# Binder substitutions against sarcosine oxidase subunit gamma

The target is sarcosine oxidase subunit gamma from Jannaschia, or possibly one domain of it.

Target sequence: MASLIARSPAEGLLPVTCGALTLSEVVPEAITSLMALRDATFPLPAPGKAVQRGGGLLMWSGRNQALLIGPRPDQIPDIAMTDQSDAWAVLRLSGQGAADVLARLTPLDLRDAAFPEGAVARSLLGHMNAHFHRVDTETWDMMVFRSMTASAVHEILRGMRGVAARG

Starting minibinder sequence: SIKERFERHPQAVPYLDGFEVRDPDGRTLSDDADVRAALLAMSDEELEEVFRRALRAYADDEEKARLFRAILDGEPV

Every structure and binding outcome here is a computed prediction, with no affinity measurement behind it.

## Helix 4, strand 1 and the target's N-terminus

Identify the impact of R to A at position 56 on the binder's predicted binding strength.

Prediction: Binding strength decreases, and the mutant has no dependable pose. In helix 4 of the starting design, our first template, R56 only grazes target D83 and A87. Such light contact explains little, though removing a positive charge near an aspartate may matter.

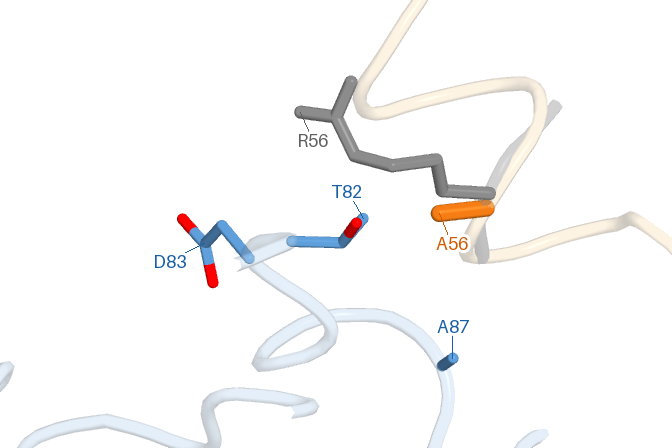
R to A at position 56 near target T82, D83 and A87, with the old side chain gray, the new one orange and target residues blue. These views use one predicted model apiece and draw its polar contacts as dashes; the text goes by what most predictions agree on, which may be fewer bonds.

Weaker or stronger in the model: the binder with E to N at position 20 and A to L at position 41?

Prediction: Much weaker, with no reliable placement on the target. Binder E20, in strand 1, pairs its backbone with target I5 and lies against target R7. Asparagine is shorter and uncharged, so it may suit that arginine less well. Binder A41, in helix 3, has no lasting target contact, but its substitution could also contribute.

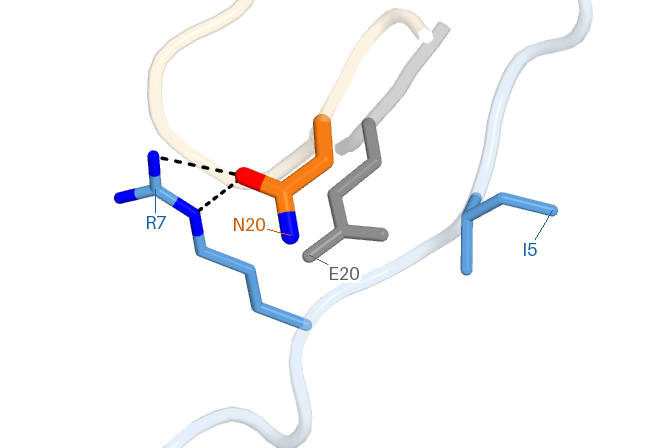
E to N at position 20, with target I5 and R7.

If you tried M to H at position 42, what outcome for binding would you expect?

Prediction: A steep decline, leaving the binding mode uncertain. The binder's loop residue M42 rests against target A2. A flexible, nonpolar methionine probably fits this small methyl group better than a rigid, polar ring does.

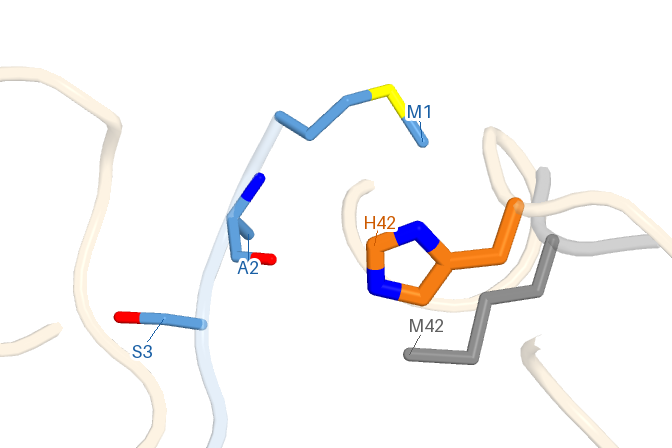
M to H at position 42, with target M1, A2 and S3.

## Around target D86 and S147

Is predicted binding preserved in the mutant with D to P at position 60?

Prediction: No, it is greatly reduced, and no convincing complex forms. Binder D60, in the loop after helix 4, lies against target F145 and hydrogen-bonds to target S147. Proline's side chain cannot make that bond, and its ring may also distort the loop.

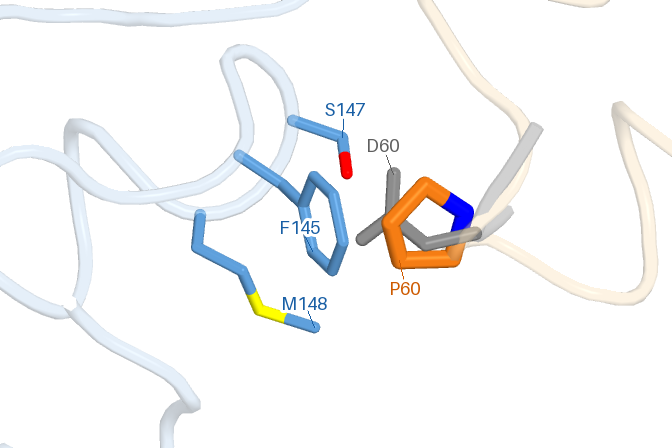
D to P at position 60, with target F145, S147 and M148.

Identify the computed impact on binding of D to Q at position 17 together with R to M at position 53.

Prediction: Binding strength decreases sharply, and the pose is unresolved. Binder D17, in a loop, makes a backbone hydrogen bond to target R7. Binder R53, in helix 4, hydrogen-bonds to the backbone of target L4 and forms a salt bridge with target D86. Methionine can supply neither of R53's polar interactions, a plausible cause, though the substitutions are not tested separately.

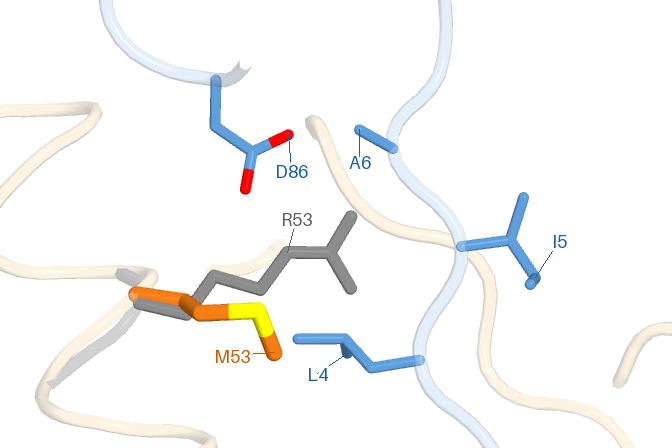
R to M at position 53, overlaid on the template's pose, with target L4, I5, A6 and D86.

Weaker or stronger, as modelled: the binder with R to E at position 53 and D to Y at position 60?

Prediction: Far weaker, without a trustworthy pose. Glutamate would put a negative charge where arginine pairs with target D86, while tyrosine replaces the compact partner of target S147 with a bulky ring. Either could be responsible.

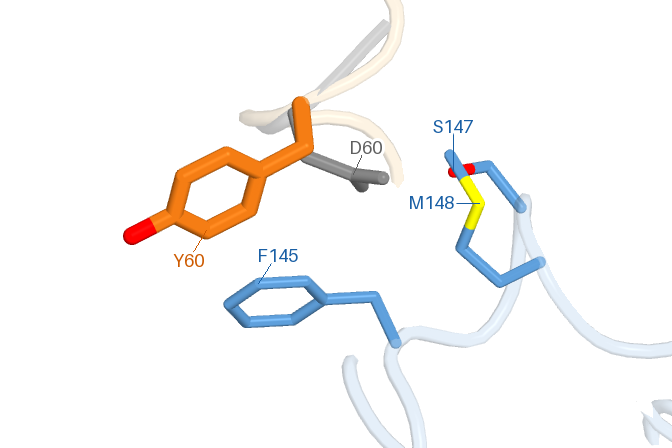
D to Y at position 60, overlaid on the template's pose, with target F145, S147 and M148.

## Strand 1 and the loop leading into it

What would you expect for binding from G to H at position 18 with F to W at position 19?

Prediction: A decline. Binder H18 keeps glycine's backbone pairing with target R7 and reaches target R146. In strand 1, binder W19 still covers target L4, I5 and A6, but lacks phenylalanine's contact with D86 and its backbone bond to R7.

Other contacts shift too. Binder R53 loses its bond to target L4 and sits near the like-charged target R146, while binder A57 and E46 leave target D86 and M1, respectively. Binder R56 gains a salt bridge with D86, and M42 meets L4. The larger rings may unsettle the fit, but neither can be singled out.

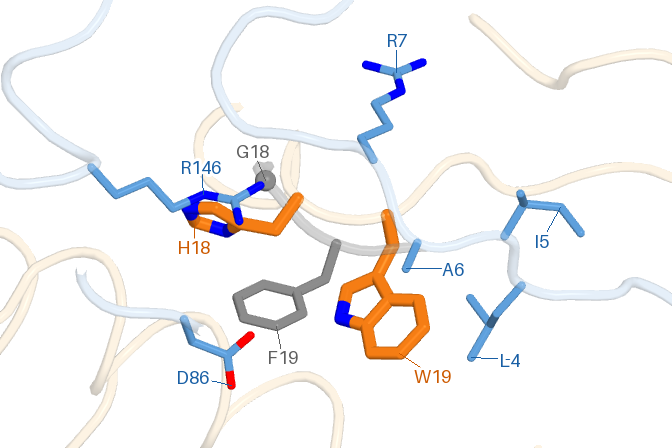
G to H at position 18 and F to W at position 19, with target L4, I5, A6, R7, D86 and R146.

Does modelled binding hold up with G to R at position 18 and M to E at position 42?

Prediction: No, it is heavily reduced, and the mutant finds no clear pose. Arginine brings positive charge near target R7 and R146, and glutamate puts a charge where methionine meets the nonpolar target A2. Both look like mismatches, and their effects cannot be separated.

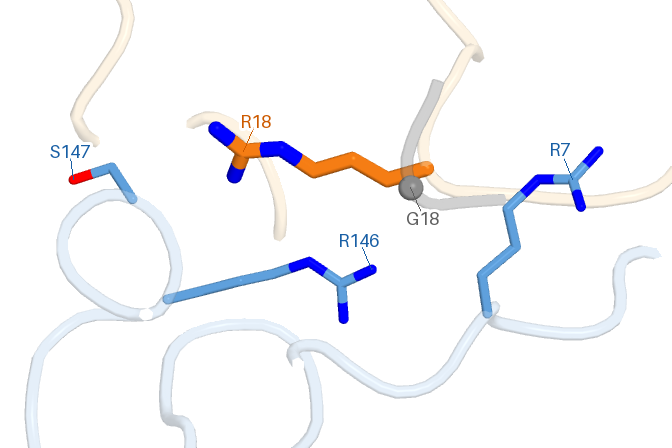
G to R at position 18, with target R7, R146 and S147.

Identify the predicted effect on binding of L to M at position 16 plus E to F at position 20.

Prediction: Binding strength decreases greatly, with no credible pose. The binder's loop residue L16 only brushes target R7, and methionine is a conservative replacement. Exchanging the acidic E20 beside that arginine for an aromatic ring seems the likelier cause, although it is not isolated.

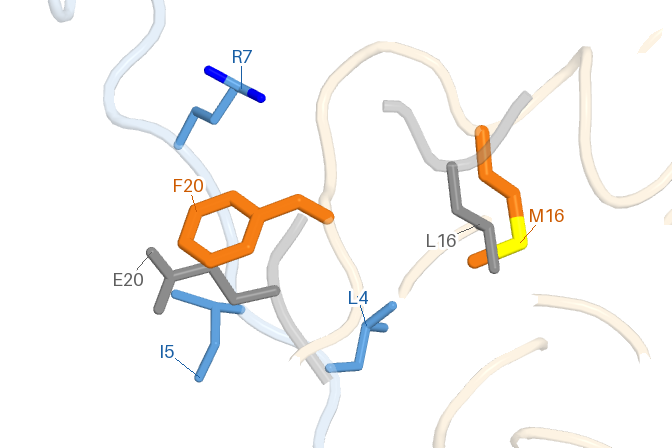
L to M at position 16 and E to F at position 20, with target L4, I5 and R7.

Is the binder with F to Y at position 19 expected to be weaker or stronger?

Prediction: Much stronger, and this mutant becomes the template. Binder Y19 retains the packing against target L4, I5, A6 and D86 and adds a hydrogen bond to D86, though the backbone bond to target R7 drops out. Tyrosine plausibly suits a site that is mostly nonpolar but has an acid at its edge, since it offers both a ring and a hydroxyl.

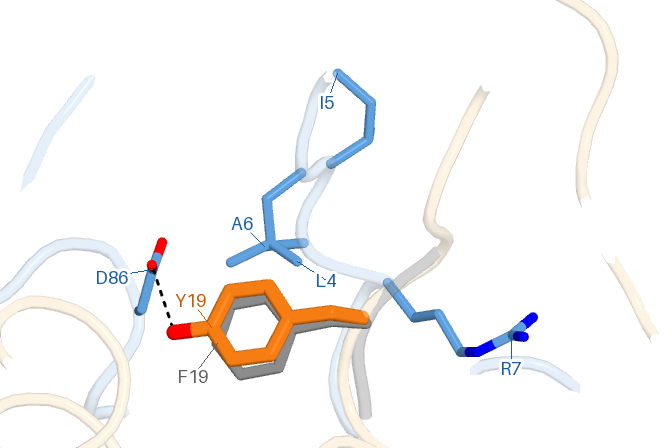
F to Y at position 19, with target L4, I5, A6, R7 and D86.

## Helix 4 facing target D86

If you tried A to G at position 57 in this template, what binding outcome would you anticipate?

Prediction: A large decline. Binder A57 sits against target D86, whereas glycine only skims D86 and R146. Binder R53 gains packing against D86, but binder Y58 loses its contact with R146. Removing the methyl group probably loosens the fit and may destabilize the end of the helix.

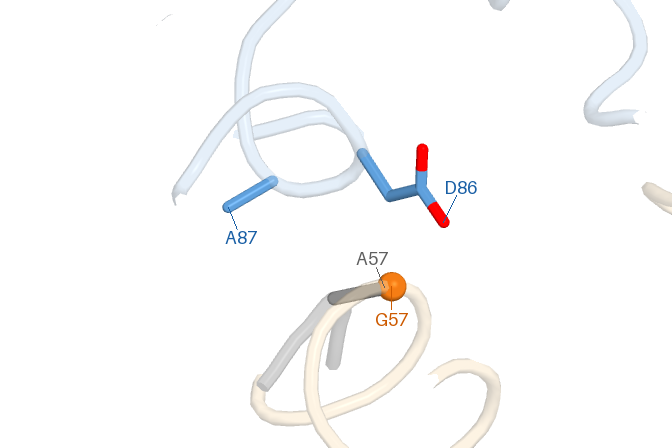
A to G at position 57, with target D86 and A87.

Is computed binding preserved with A to L at position 57?

Prediction: No, it is far lower, and no reliable pose emerges. Leucine is probably too large for the space alanine fills against target D86. Together with the glycine mutant, this suggests a snug site sized for a methyl group.

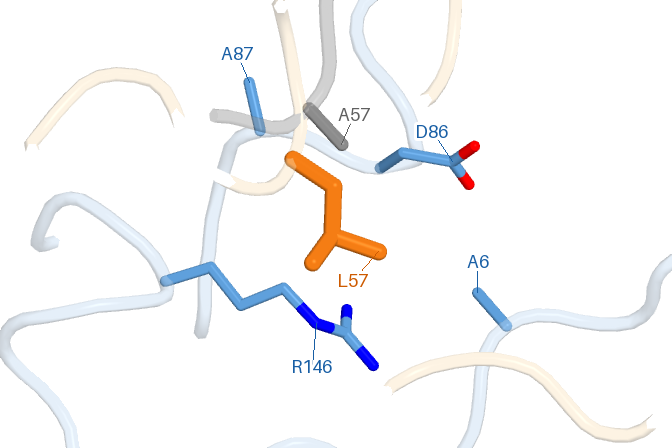
A to L at position 57, with target A6, D86, A87 and R146.

## Strand 1 and the surrounding loops

Identify the modelled impact on binding of E to A at position 20 and D to V at position 60.

Prediction: Binding strength decreases steeply, leaving the placement in doubt. In the current template, binder E20 forms a salt bridge with target R7, despite lying near the like-charged target E11. Alanine cannot make that bridge, and valine's side chain cannot replace binder D60's hydrogen bond to target S147. The share of each loss is unknown.

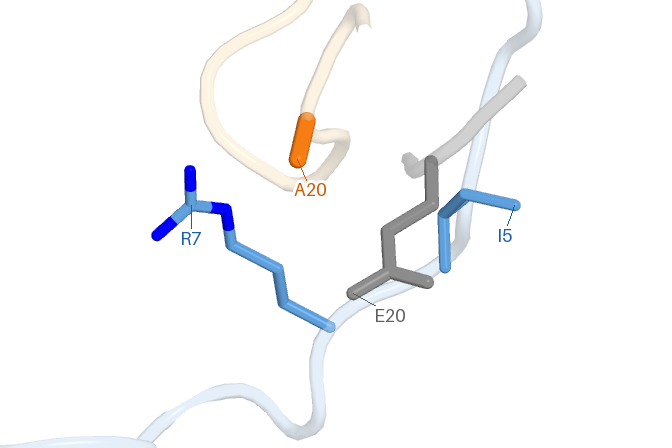
E to A at position 20, with target I5 and R7.

Weaker or stronger, by prediction: the binder with Y to Q at position 19?

Prediction: Far weaker, with no well-defined complex. Glutamine can donate hydrogen bonds, but it lacks the flat ring that covers target L4, I5 and A6. Polarity alone appears insufficient here.

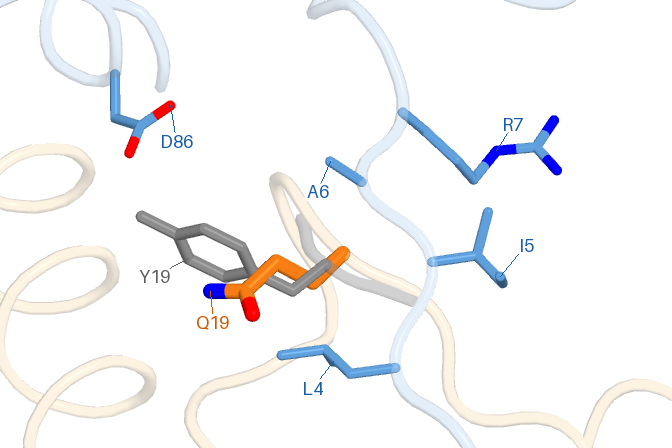
Y to Q at position 19, with target L4, I5, A6, R7 and D86.

What outcome for binding would you expect from G to L at position 18?

Prediction: Essentially no change, so the template stays. Leucine keeps the backbone pairing with target R7, and binder M42, R53 and Y58 gain packing against target L4, D86 and S147, respectively. Meanwhile, binder D17 loses its bond to R7, and binder Y19 loses its contact with A6 and its hydrogen bond to D86. These changes may offset one another, and they suggest that the tyrosine's bond is not indispensable.

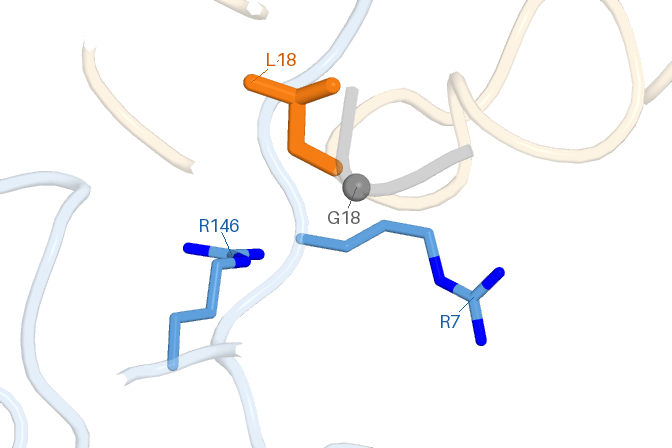
G to L at position 18, with target R7 and R146.

Is predicted binding preserved with G to A at position 18 and A to P at position 59?

Prediction: Preserved and improved, making this mutant the new template. Binder A18 keeps the backbone pairing with target R7 and adds contact with target R146, which binder Y58 gives up. In the loop after helix 4, binder A59 has no consistent target contact, whereas P59 nestles against target A87 and F145. Both substitutions add nonpolar contact and may stiffen their loops, so neither can take sole credit.

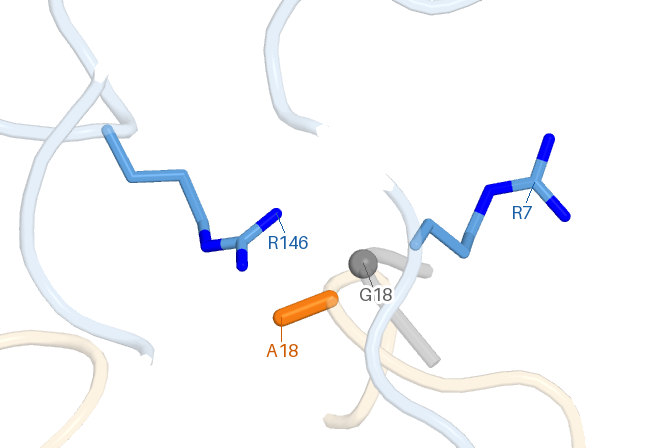
G to A at position 18, with target R7 and R146.

Identify the impact of H to F at position 9 on computed binding strength.

Prediction: Binding strength is about the same, and the substitution is not kept. Neither ring makes lasting contact with the target from this binder loop, which probably explains the tolerance.

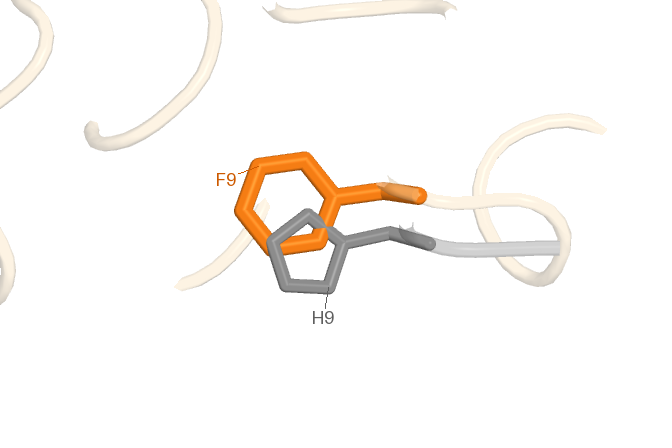
H to F at position 9, with no target residue close enough to show.

Weaker or stronger in the model: the binder with V to S at position 21 and E to Q at position 46?

Prediction: Much weaker, with no dependable pose. Binder V21, in strand 1, lies against target L4, and binder E46, in helix 4, against target M1. Serine offers less nonpolar surface and favors strands less than valine does, which may explain the loss, but neutralizing E46 could matter too.

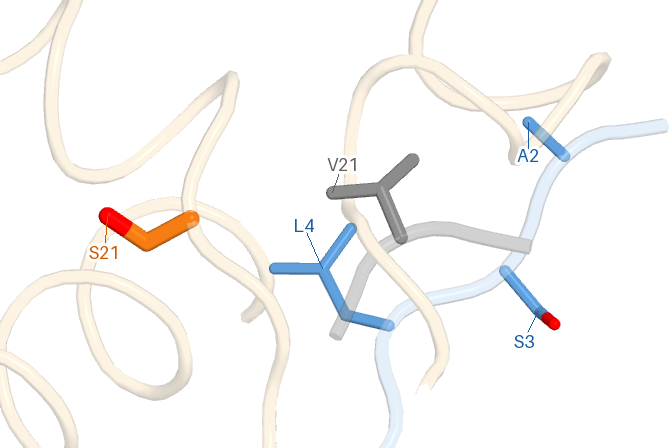
V to S at position 21, overlaid on the template's pose, with target A2, S3 and L4.

## The complex as a whole

The best design carries F to Y at position 19, G to A at position 18 and A to P at position 59. It is predicted to bind far better than the starting design, with a confidently modelled interface.

Final sequence: SIKERFERHPQAVPYLDAYEVRDPDGRTLSDDADVRAALLAMSDEELEEVFRRALRAYPDDEEKARLFRAILDGEPV

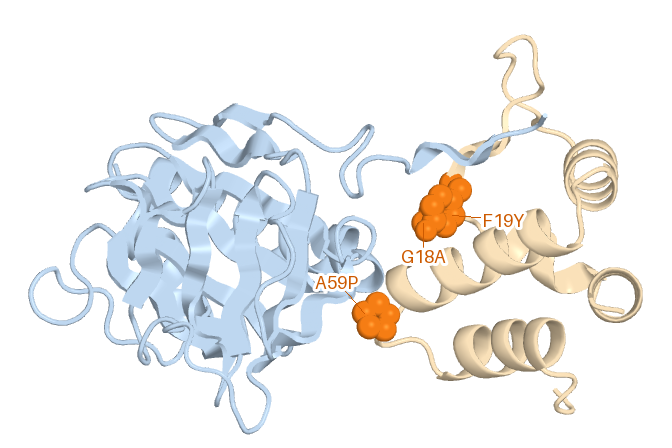
The final complex, with the target pale blue, the binder pale orange and the side chains that differ from the start as orange spheres.

## What the target wants from a binder

The predictions favor a binder that pairs along the target's N-terminal segment, with the backbones of binder positions 18, 20 and 22 bonded to target R7, I5 and S3. Position 19 does best with tyrosine, whose ring covers target L4 and A6 while its hydroxyl can reach D86. Position 20 appears to prefer an acid beside target R7, although it is only ever changed alongside another residue. Nonpolar binder V21 and V50 cover target L4, and M42 covers target M1 and A2.

Near target D83 and D86, the models favor arginines at binder positions 53 and 56 and alanine at 57. Binder D60 supplies a compact polar partner for target S147. Proline at 59, against target A87 and F145, is favored in combination with alanine at 18.

The predictions argue against glutamine at 19, histidine at 42, alanine at 56, glycine or leucine at 57, and proline at 60. Less certainly, because the evidence comes from paired substitutions, they discourage tryptophan at 19, arginine at 18, serine at 21 and removing the charge at 20 or 53.